A glutamate on one helix of FecR, the iron dicitrate transport regulator from Pseudomonadota, sat amid the site addressed by an antibody Fv, with arginine-bearing loops nearby. All structures and effects on binding described here came from calculation, and none from experiment.

Target sequence: MEPWPADRQRQRLDDFVAELGRYRQGWLRCDPAVGHLRISGTFALGDSEQTLQALVDALPIRAQRRTRFWVTLTAA

Starting Fv: VH: QVHLEESGGGLVKPGGSLRLSCVASGFTFSSYDMSWIRQAPGKGLEWLSYISKDGSEISNADSMKGRFTISRDNARSSLYLQVHSLRVEDTAVYYCARDSLLSPFSPGVFDHWGQGTLVTVSS VL: QSALTQPPSASGTPGQRVTISCSGSSSKSGIDSVHWYQQLPGTAPKLLIYSTYKRPSGVPDRFSGSRSGTSASLAISGLRSEDEADYYCAAFDNSIDGAVFGTGTKVTVL

Here is the predicted structure of the unmutated complex.
């Protein structure tokens, strides 16, 4: 699957994170507590760090590095 | 001032063993994951092993599996690499490196390195 | 023994712009964060760029990172004699659960 920009309209954060995780290096998880949050816009799936920074900037969430191989999005 | 100082290198015969040490200062050692990276003379960088800040998670490069053991002692701000069954191709400068907290998204960002300790394996 | 591919050398005269490419994984998603290290002769590597674009404190803004498609690039603008060094890209490789370095590029200032 090619990682290119795709429009989203009120997609659940947990669904988007699962999709983004297929295109990044390292494991990516969404805490169930924030999975319900909705996102809208166009996102480049091939540039995971810019996309993750955009999510953290737009939503009441933060990224936590649990190990070298794990990043979890949690409530801010 | 963040500082990492490796020691324990030297000349050994094939089949020998060494214990490399890295002493950390100028930062809270127990807050950082650490790695060992080596560089053979005239060659590039090769990642060897990783240990998490509390020591609970370890990852090793496949080429080093079974012969190298990473450990840490947070009370002494020290990182170790036990190397066994040394071969001539293990001749290299061995660096300890701190895994950065600069990005919550990117693992394996080595923001500080020691000056290295030379291991020479001579047949 | 995977490695990211870099040109073995690059050169320029003082004041010029030099770019170094870094490519690797054949994976369909094989483009993500790349980090760059500078190794001056006889010294340990130093972090130059992390997360593809970002400079740690103390790195001059004439060093910049970018990406395009399946590759990343380091650019050195305003080349100076002190920039003569080896440069390595690095990334995390999910298939080995570890870091992988590029083959290295020797930059020569003419």
């Amino acid at each position: 699957m090619e990682p290119w920009p795709a429009d989203r309209q009120r997609q659940r954060l947990d669904d988007f994170v699962a999709e983004l995780g297929r295109y990044r290096q390292g494991w990516l998880r969404c805490d169930p507590a924030v999975g319900h949050l909705r996102i809208s816009g166009t996102f480049a799936l091939g540039d995971s760090e810019q996309t993750l920074q955009a999510l953290v900037d737009a939503l009441p969430i933060r990224a936590q590095r649990r190990t070298r191989f794990w990043v979890t999005l949690t409530a801010a | 001032q963040v500082h990492l100082e490796e020691s324990g290198g030297g000349l050994v015969k094939p089949g020998g063993s060494l214990r490399l040490s890295c002493v950390a200062s100028g930062f809270t050692f127990s807050s950082y994951d650490m790695s060992w990276i080596r560089q053979a003379p005239g060659k590039g960088l090769e990642w060897l092993s990783y240990i998490s800040k509390d020591g609970s998670e370890i990852s090793n490069a496949d080429s080093m599996k079974g012969r190298f053991t990473i450990s840490r002692d947070n009370a002494r701000s020290s990182l170790y690499l036990q190397v066994h069954s040394l071969r001539v191709e293990d001749t290299a400068v061995y660096y300890c490196a701190r895994d950065s907290l600069l990005s919550p998204f990117s693992p394996g960002v080595f923001d500080h390195w020691g000056q290295g300790t030379l291991v020479t394996v001579s047949s | 023994q995977s490695a990211l591919t870099q040109p073995p050398s690059a050169s320029g005269t003082p004041g010029q712009r030099v770019t170094i490419s870094c490519s690797g994984s054949s994976s369909k998603s094989g483009i993500d964060s790349v980090h760059w290290y500078q190794q001056l002769p006889g010294t340990a590597p130093k972090l130059l760029i992390y997360s593809t674009y970002k400079r740690p404190s103390g790195v001059p803004d004439r060093f910049s990172g970018s990406r395009s498609g399946t590759s990343a690039s380091l650019a050195i603008s305003g080349l100076r004699s002190e920039d003569e060094a080896d440069y390595y890209c690095a990334a995390f490789d999910n298939s080995i659960d570890g870091a992988v370095f590029g083959t290295g590029t020797k930059v020569t200032v003419l």

Heavy- and light-chain residues carry the prefixes H: and L:, and target residues carry none. Numbering runs sequentially along each chain rather than following an antibody scheme.

In the starting model, that glutamate, E49, accepted hydrogen bonds from H:S103, H:S106, L:S33 and L:S51. CDR-H3 lay against its helix and the strand residue A63, while H:D33 and H:D99 formed salt bridges with R65. CDR-H2 met the loop from T67 to F69, and CDR-L3 the loop around Q25. Each variant was built on, and compared with, the best design so far.

H:F105P, in CDR-H3, was computed to be unfavorable. The phenylalanine had rested against E49, L52, Q53, V56 and A63, with its backbone hydrogen-bonded to R24. The variant could not be placed reliably on the target. Proline lacks both the reach of an aromatic ring and a backbone NH, and either loss may have mattered.

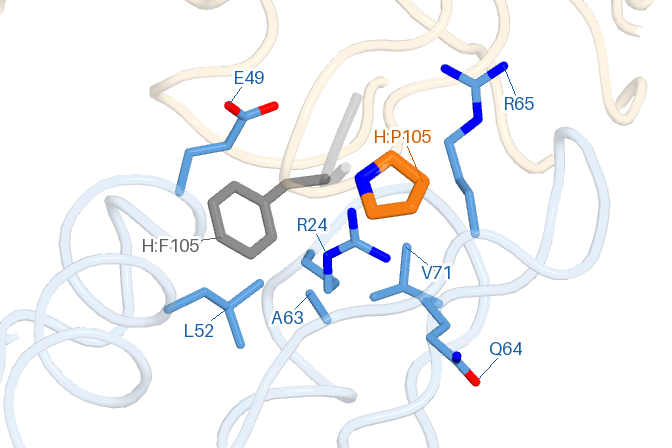
H:F105P overlaid on the earlier pose near R24, E49, L52 and A63, with the old side chain in gray, the new one in orange and target residues in blue. Only one of the repeated predictions is pictured each time, with dashes for its possible hydrogen bonds; the text follows the consensus of the predictions, so the two can differ.

The CDR-H3 pair H:P107A and H:G108L was expected to give a stronger binder. The proline had packed against R68, which the glycine only grazed. Afterwards, the alanine lay against R65 and F69 and the leucine against F69, and L:F92 gained contact with W27, although some contacts with R65 and R68 were lost. Better nonpolar coverage of F69 was a plausible cause, but the substitutions were not separated. Both were carried forward.

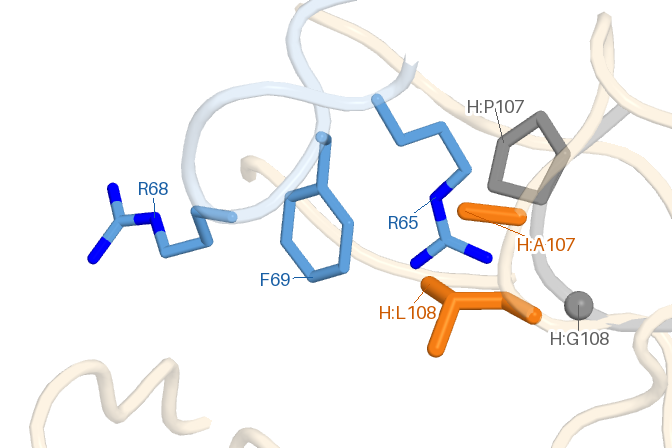
H:P107A and H:G108L beside R65, R68 and F69.

H:S106D, in the same loop, was computed to be strongly unfavorable. The serine had hydrogen-bonded to E49, and with aspartate no dependable binding geometry emerged. Replacing a hydroxyl donor with a carboxylate probably set two negative charges against each other.

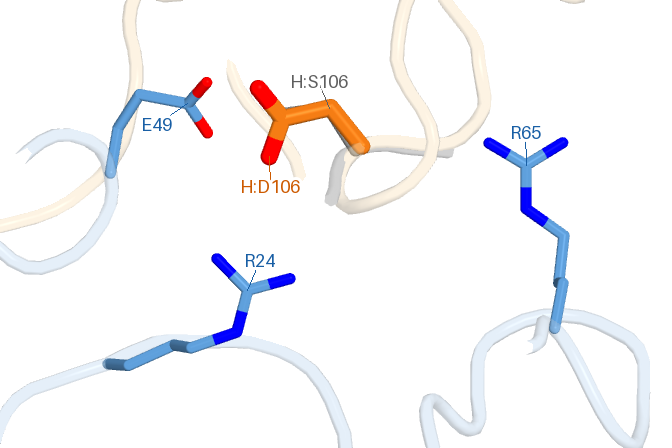
H:S106D with R24, E49 and R65.

With H:P104I, also in CDR-H3, the Fv was expected to bind more strongly. Proline had touched only A63, whereas isoleucine extended along A63, Q64 and R65 and made a backbone hydrogen bond to R65. The branched side chain and the newly available backbone NH appeared to suit this strand edge, enough to outweigh losing the salt bridges from H:D33 and H:D99 to R65. This became the best design so far.

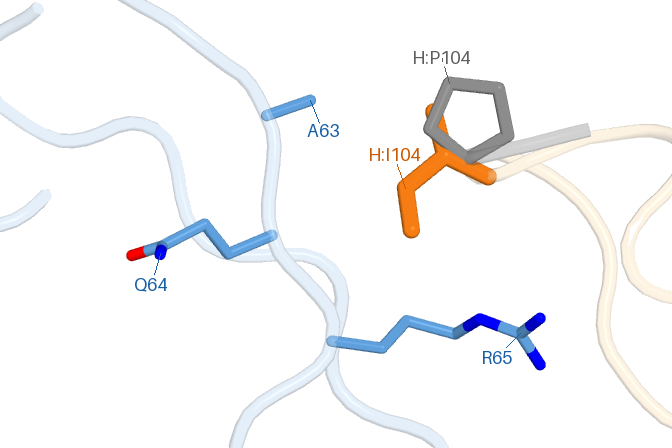
H:P104I alongside A63, Q64 and R65.

Combining H:S59T in CDR-H2 with L:K28S in CDR-L1 was computed to be unfavorable. Threonine kept the contact of H:S59 with F69 but not that with R68, and H:Y50 and H:I58 also lost hold of R68. In the light chain, the shorter serine gave up the lysine's hydrogen bond to the R24 backbone. Either set of losses could have been responsible.

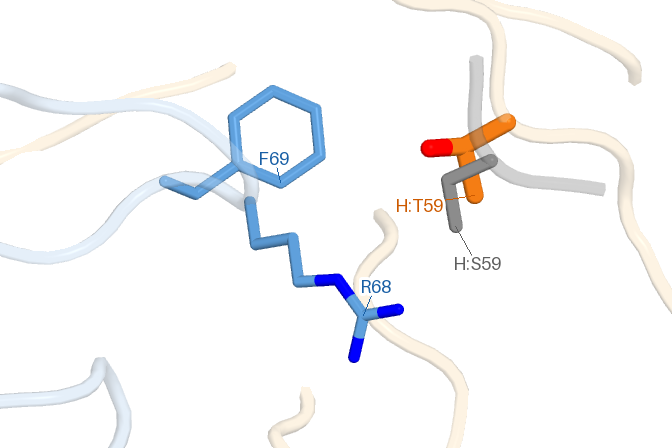
H:S59T next to R68 and F69.

A variant carrying H:Y50E in CDR-H2 and L:S33N in CDR-L1 was expected to be a much weaker binder. The tyrosine had packed against R68 and F69, and the serine had hydrogen-bonded to E49. No reliable complex was obtained. Glutamate might have paired with R68 but offered no ring for F69, and asparagine may have crowded E49; their separate effects were unknown.

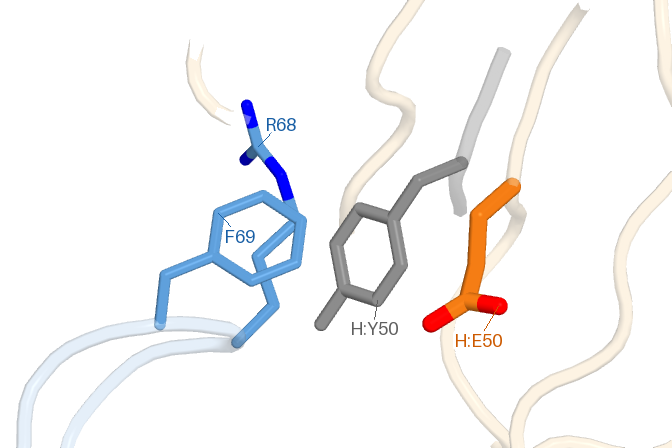
H:Y50E with R68 and F69.

L:S33A alone was computed to be unfavorable. Without the hydroxyl, the hydrogen bond to E49 disappeared, leaving only glancing contact with Q25 and E49. The backbone bond from H:I104 to R65 was also lost, while H:S106 gained one. The result suggested that E49 needed a donor here, even with other serines nearby.

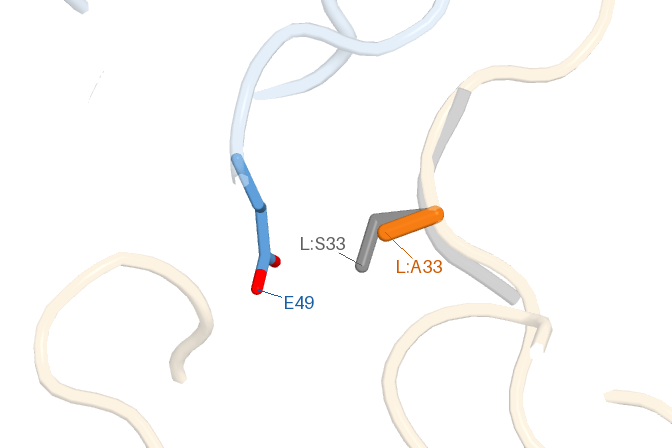
L:S33A beside E49.

H:Y50W was computed to be favorable and was retained. Tryptophan packed against R68 and F69, as tyrosine had, and nearby H:S59 gained a hydrogen bond to R68. The broader indole ring probably offered more surface to both the arginine and the phenylalanine.

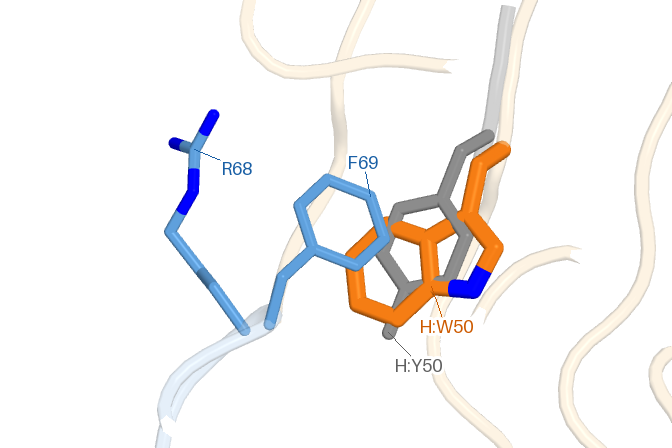
H:Y50W against R68 and F69.

A much weaker binder was expected from H:I104Y. Isoleucine had followed A63, Q64 and R65 and bonded to R65 through its backbone, but tyrosine only brushed A63, R65 and V71. L:R67 also lost its salt bridges to E2 and D47, and the return of the bridge between H:D33 and R65 did not compensate. The long, rigid ring apparently fitted the strand poorly and disturbed distant contacts.

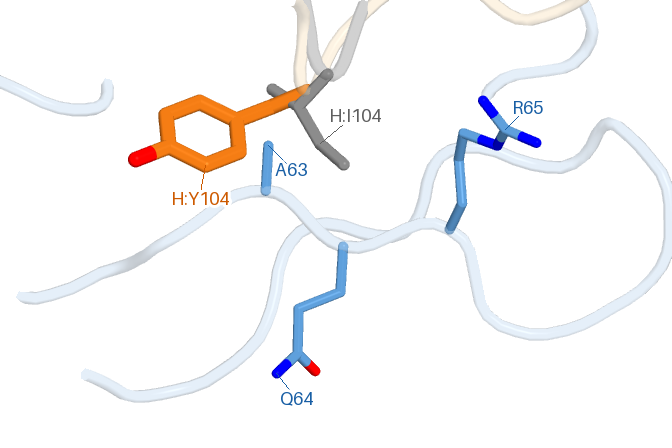
H:I104Y near A63, Q64 and R65.

Together, H:S103K and H:A107W in CDR-H3 were computed to be highly unfavorable. The serine had hydrogen-bonded to E49 and the alanine had fitted against R65 and F69; the variant had no well-defined position on the target. Although lysine complemented E49 in charge, both replacements added considerable bulk, and either may have overfilled the space.

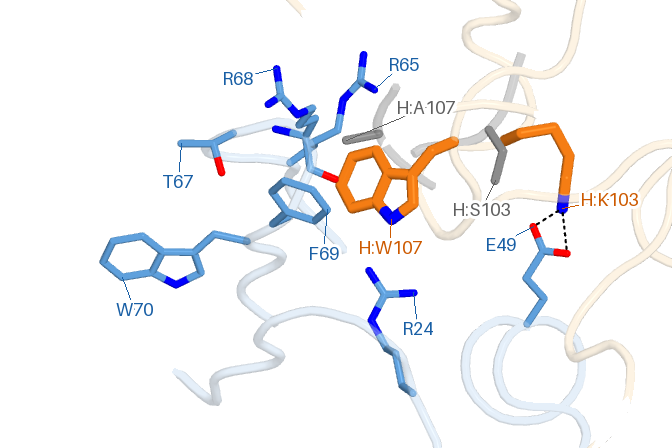
H:A107W and H:S103K among R24, E49, R65, R68 and F69.

L:D97N, in CDR-L3, was expected to weaken binding. The amide preserved the aspartate's hydrogen bond to W27 and its packing against F69, but could not keep the salt bridge to R68. H:W50 and H:S59 lost their R68 contacts too. Since the two side chains are nearly the same shape, the negative charge was the likely missing feature.

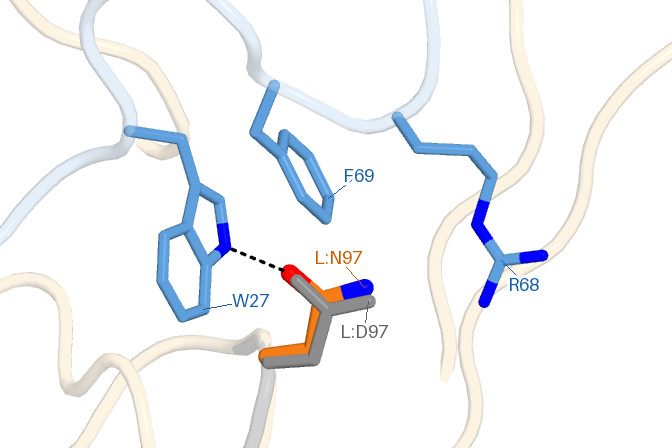
L:D97N with W27, R68 and F69.

The opposite exchange in the same loop, L:N94D, was computed to be strongly unfavorable. Aspartate retained the hydrogen bonds to Q25 and G26 and the packing against Q25 and W27, and added contact with G26, so the contacts did not explain the result. One possibility was the cost of burying a charge against backbone that a neutral amide suited better.

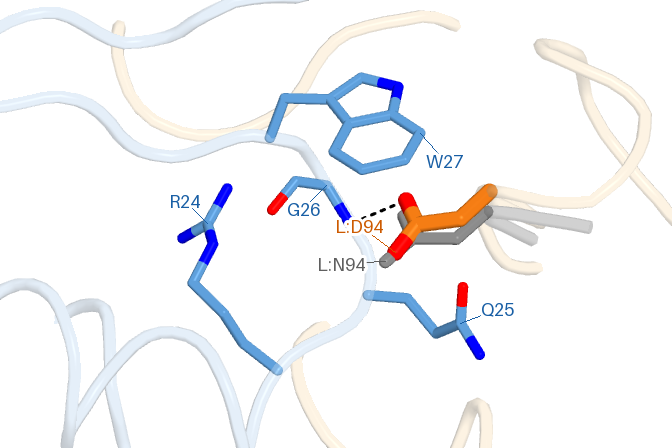
L:N94D along R24, Q25, G26 and W27.

Pairing L:G30V in CDR-L1 with L:I96V in CDR-L3 gave what was expected to be a stronger binder. Where glycine had made no lasting contact, L:V30 packed against P3 and Y23, and L:K28 gained contact with Q25. Position L:96 had no persistent target contact in either form. The new nonpolar packing was the more evident explanation, though an indirect contribution from L:I96V could not be excluded. Both entered the best design so far.

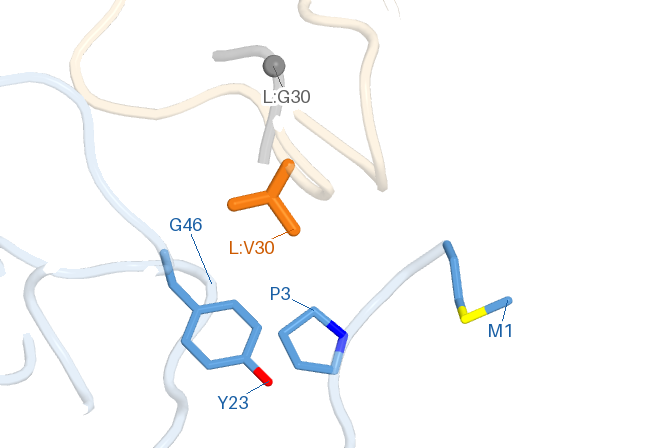
L:G30V near M1, P3, Y23 and G46, with the earlier binder overlaid on the new pose.

H:V109I in CDR-H3, combined with L:D97N, was computed to be very unfavorable. Neither valine nor isoleucine at H:109 engaged the target consistently. L:N97 again kept W27 and F69 without the salt bridge to R68, and H:I104 lost its contacts with Q64 and R65. The missing charge probably contributed, while the share of H:V109I remained unresolved.

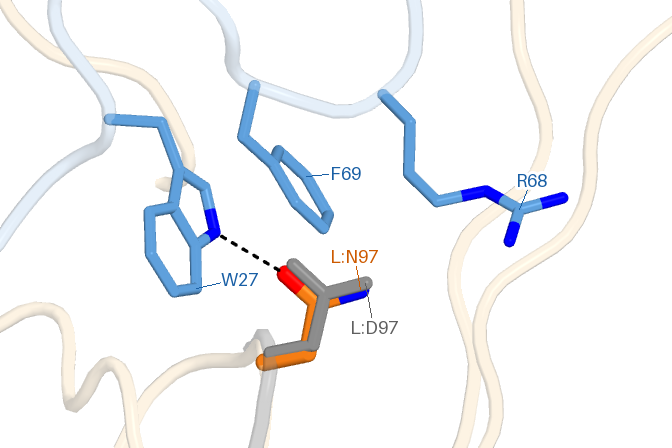
L:D97N and the target's W27, R68 and F69.

The CDR-H3 substitutions H:D99G and H:F105H were together expected to make a far weaker binder. H:D99 had by then only marginal contact with R65, whereas H:F105 still packed against E49, L52, Q53 and A63. The modelled complex became unreliable. A smaller, more polar ring may have suited this patch poorly, in keeping with the proline result, but glycine could also have loosened the loop.

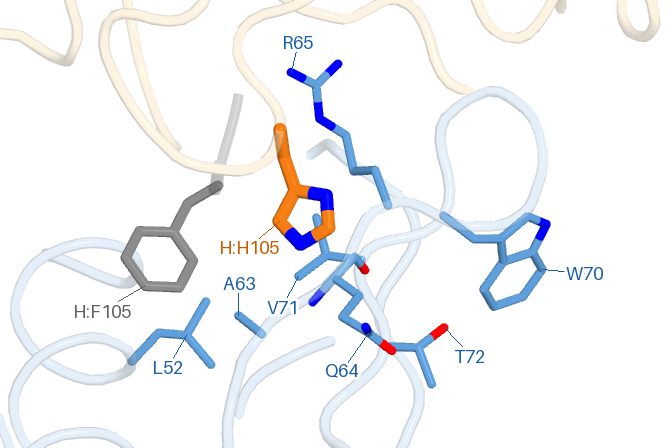
H:F105H overlaid on the earlier pose near L52, A63, Q64, R65 and V71.

L:D97N by itself, now in the design containing L:V30 and L:V96, was computed to be strongly unfavorable. Contacts with W27 and F69 survived, but the salt bridge to R68 was lost, along with the backbone bond from H:I104 to R65 and the packing of L:K28 against Q25. This substitution was therefore sufficient for a large predicted penalty without H:V109I.

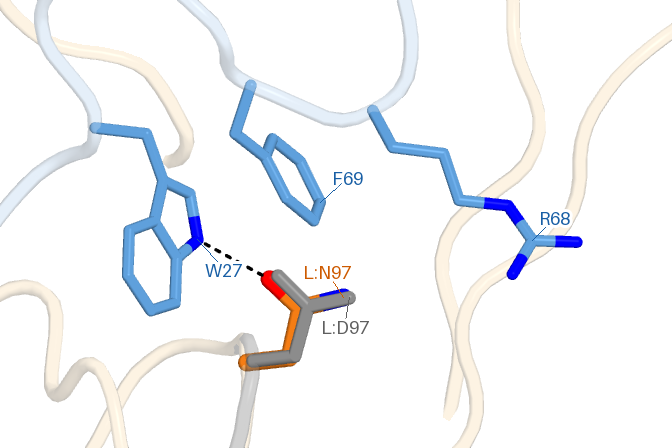
L:D97N shown with W27, R68 and F69.

Much weaker binding was expected for L:F92V with L:N94E, both in CDR-L3. The phenylalanine had covered G26, W27 and F69, and the asparagine had hydrogen-bonded to Q25 and G26. No trustworthy arrangement was found for the variant. Valine removed aromatic surface, and glutamate introduced charge where aspartate had already fared badly, so either could have accounted for the outcome.

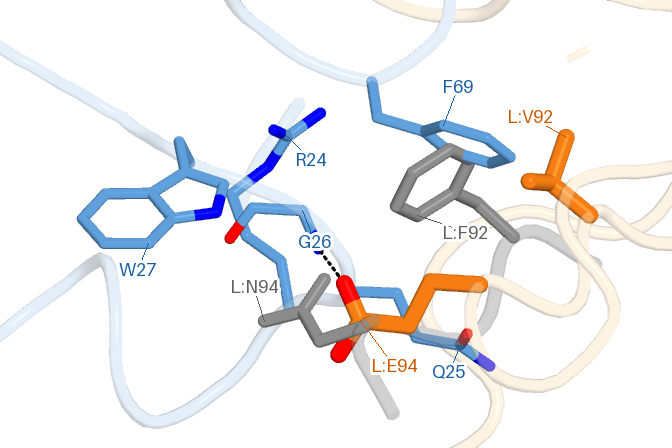
L:N94E and L:F92V by Q25, G26, W27 and F69.

L:I31L in CDR-L1, together with L:D97N, was computed to be highly unfavorable. The isoleucine had just reached G46, and leucine made no sustained contact. L:N97 again lacked the salt bridge, and H:W50 and H:E57 lost their packing against R68. Backbone bonding to R65 shifted from H:I104 to H:S100 and H:S106. As L:D97N alone had carried a large penalty, little could be concluded about L:I31L.

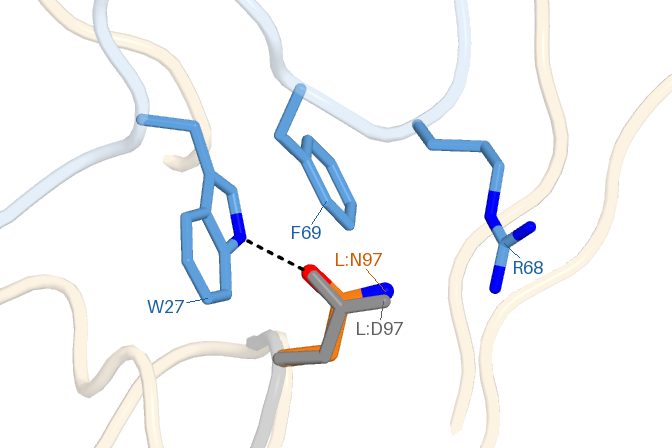
L:D97N in relation to W27, R68 and F69.

The best design overall carried H:Y50W, H:P104I, H:P107A, H:G108L, L:G30V and L:I96V. It had a confidently modelled interface and was expected to be a much stronger binder than the starting Fv.

Final Fv: VH: QVHLEESGGGLVKPGGSLRLSCVASGFTFSSYDMSWIRQAPGKGLEWLSWISKDGSEISNADSMKGRFTISRDNARSSLYLQVHSLRVEDTAVYYCARDSLLSIFSALVFDHWGQGTLVTVSS VL: QSALTQPPSASGTPGQRVTISCSGSSSKSVIDSVHWYQQLPGTAPKLLIYSTYKRPSGVPDRFSGSRSGTSASLAISGLRSEDEADYYCAAFDNSVDGAVFGTGTKVTVL

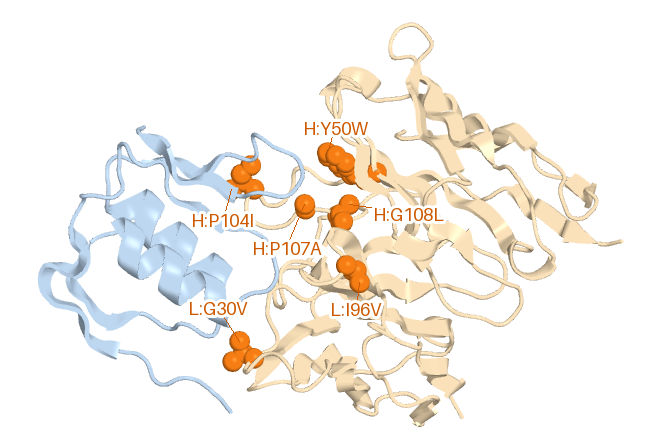
The final complex, with the target in pale blue, the binder in pale orange and side chains that differ from the start as orange spheres.

Overall, the predictions favored small hydroxyl donors around E49, supplied by H:S103, H:S106, L:S33 and L:S51. Next to them, they favored phenylalanine at H:105 against L52, Q53 and A63, and a branched aliphatic residue at H:104 along A63 to R65. The R68 and F69 loop was best served by tryptophan at H:50 and a negative charge at L:97, with the compact H:A107 and nonpolar H:L108 supported as a pair. The stretch from Q25 to W27 was matched by a neutral amide at L:94 and the ring of L:F92. Valine at L:30 covered P3 and Y23, although it too was tested only in combination.

The predictions argued against an acid at H:106 or L:94, loss of the hydroxyl at L:33, proline at H:105, tyrosine at H:104 and neutralization of L:D97. Paired substitutions also cautioned against bulk at H:103 and H:107. Salt bridges were not equally valuable: those to R65 were given up in a favorable variant, whereas every variant that removed the one from L:D97 to R68 was expected to bind more weakly.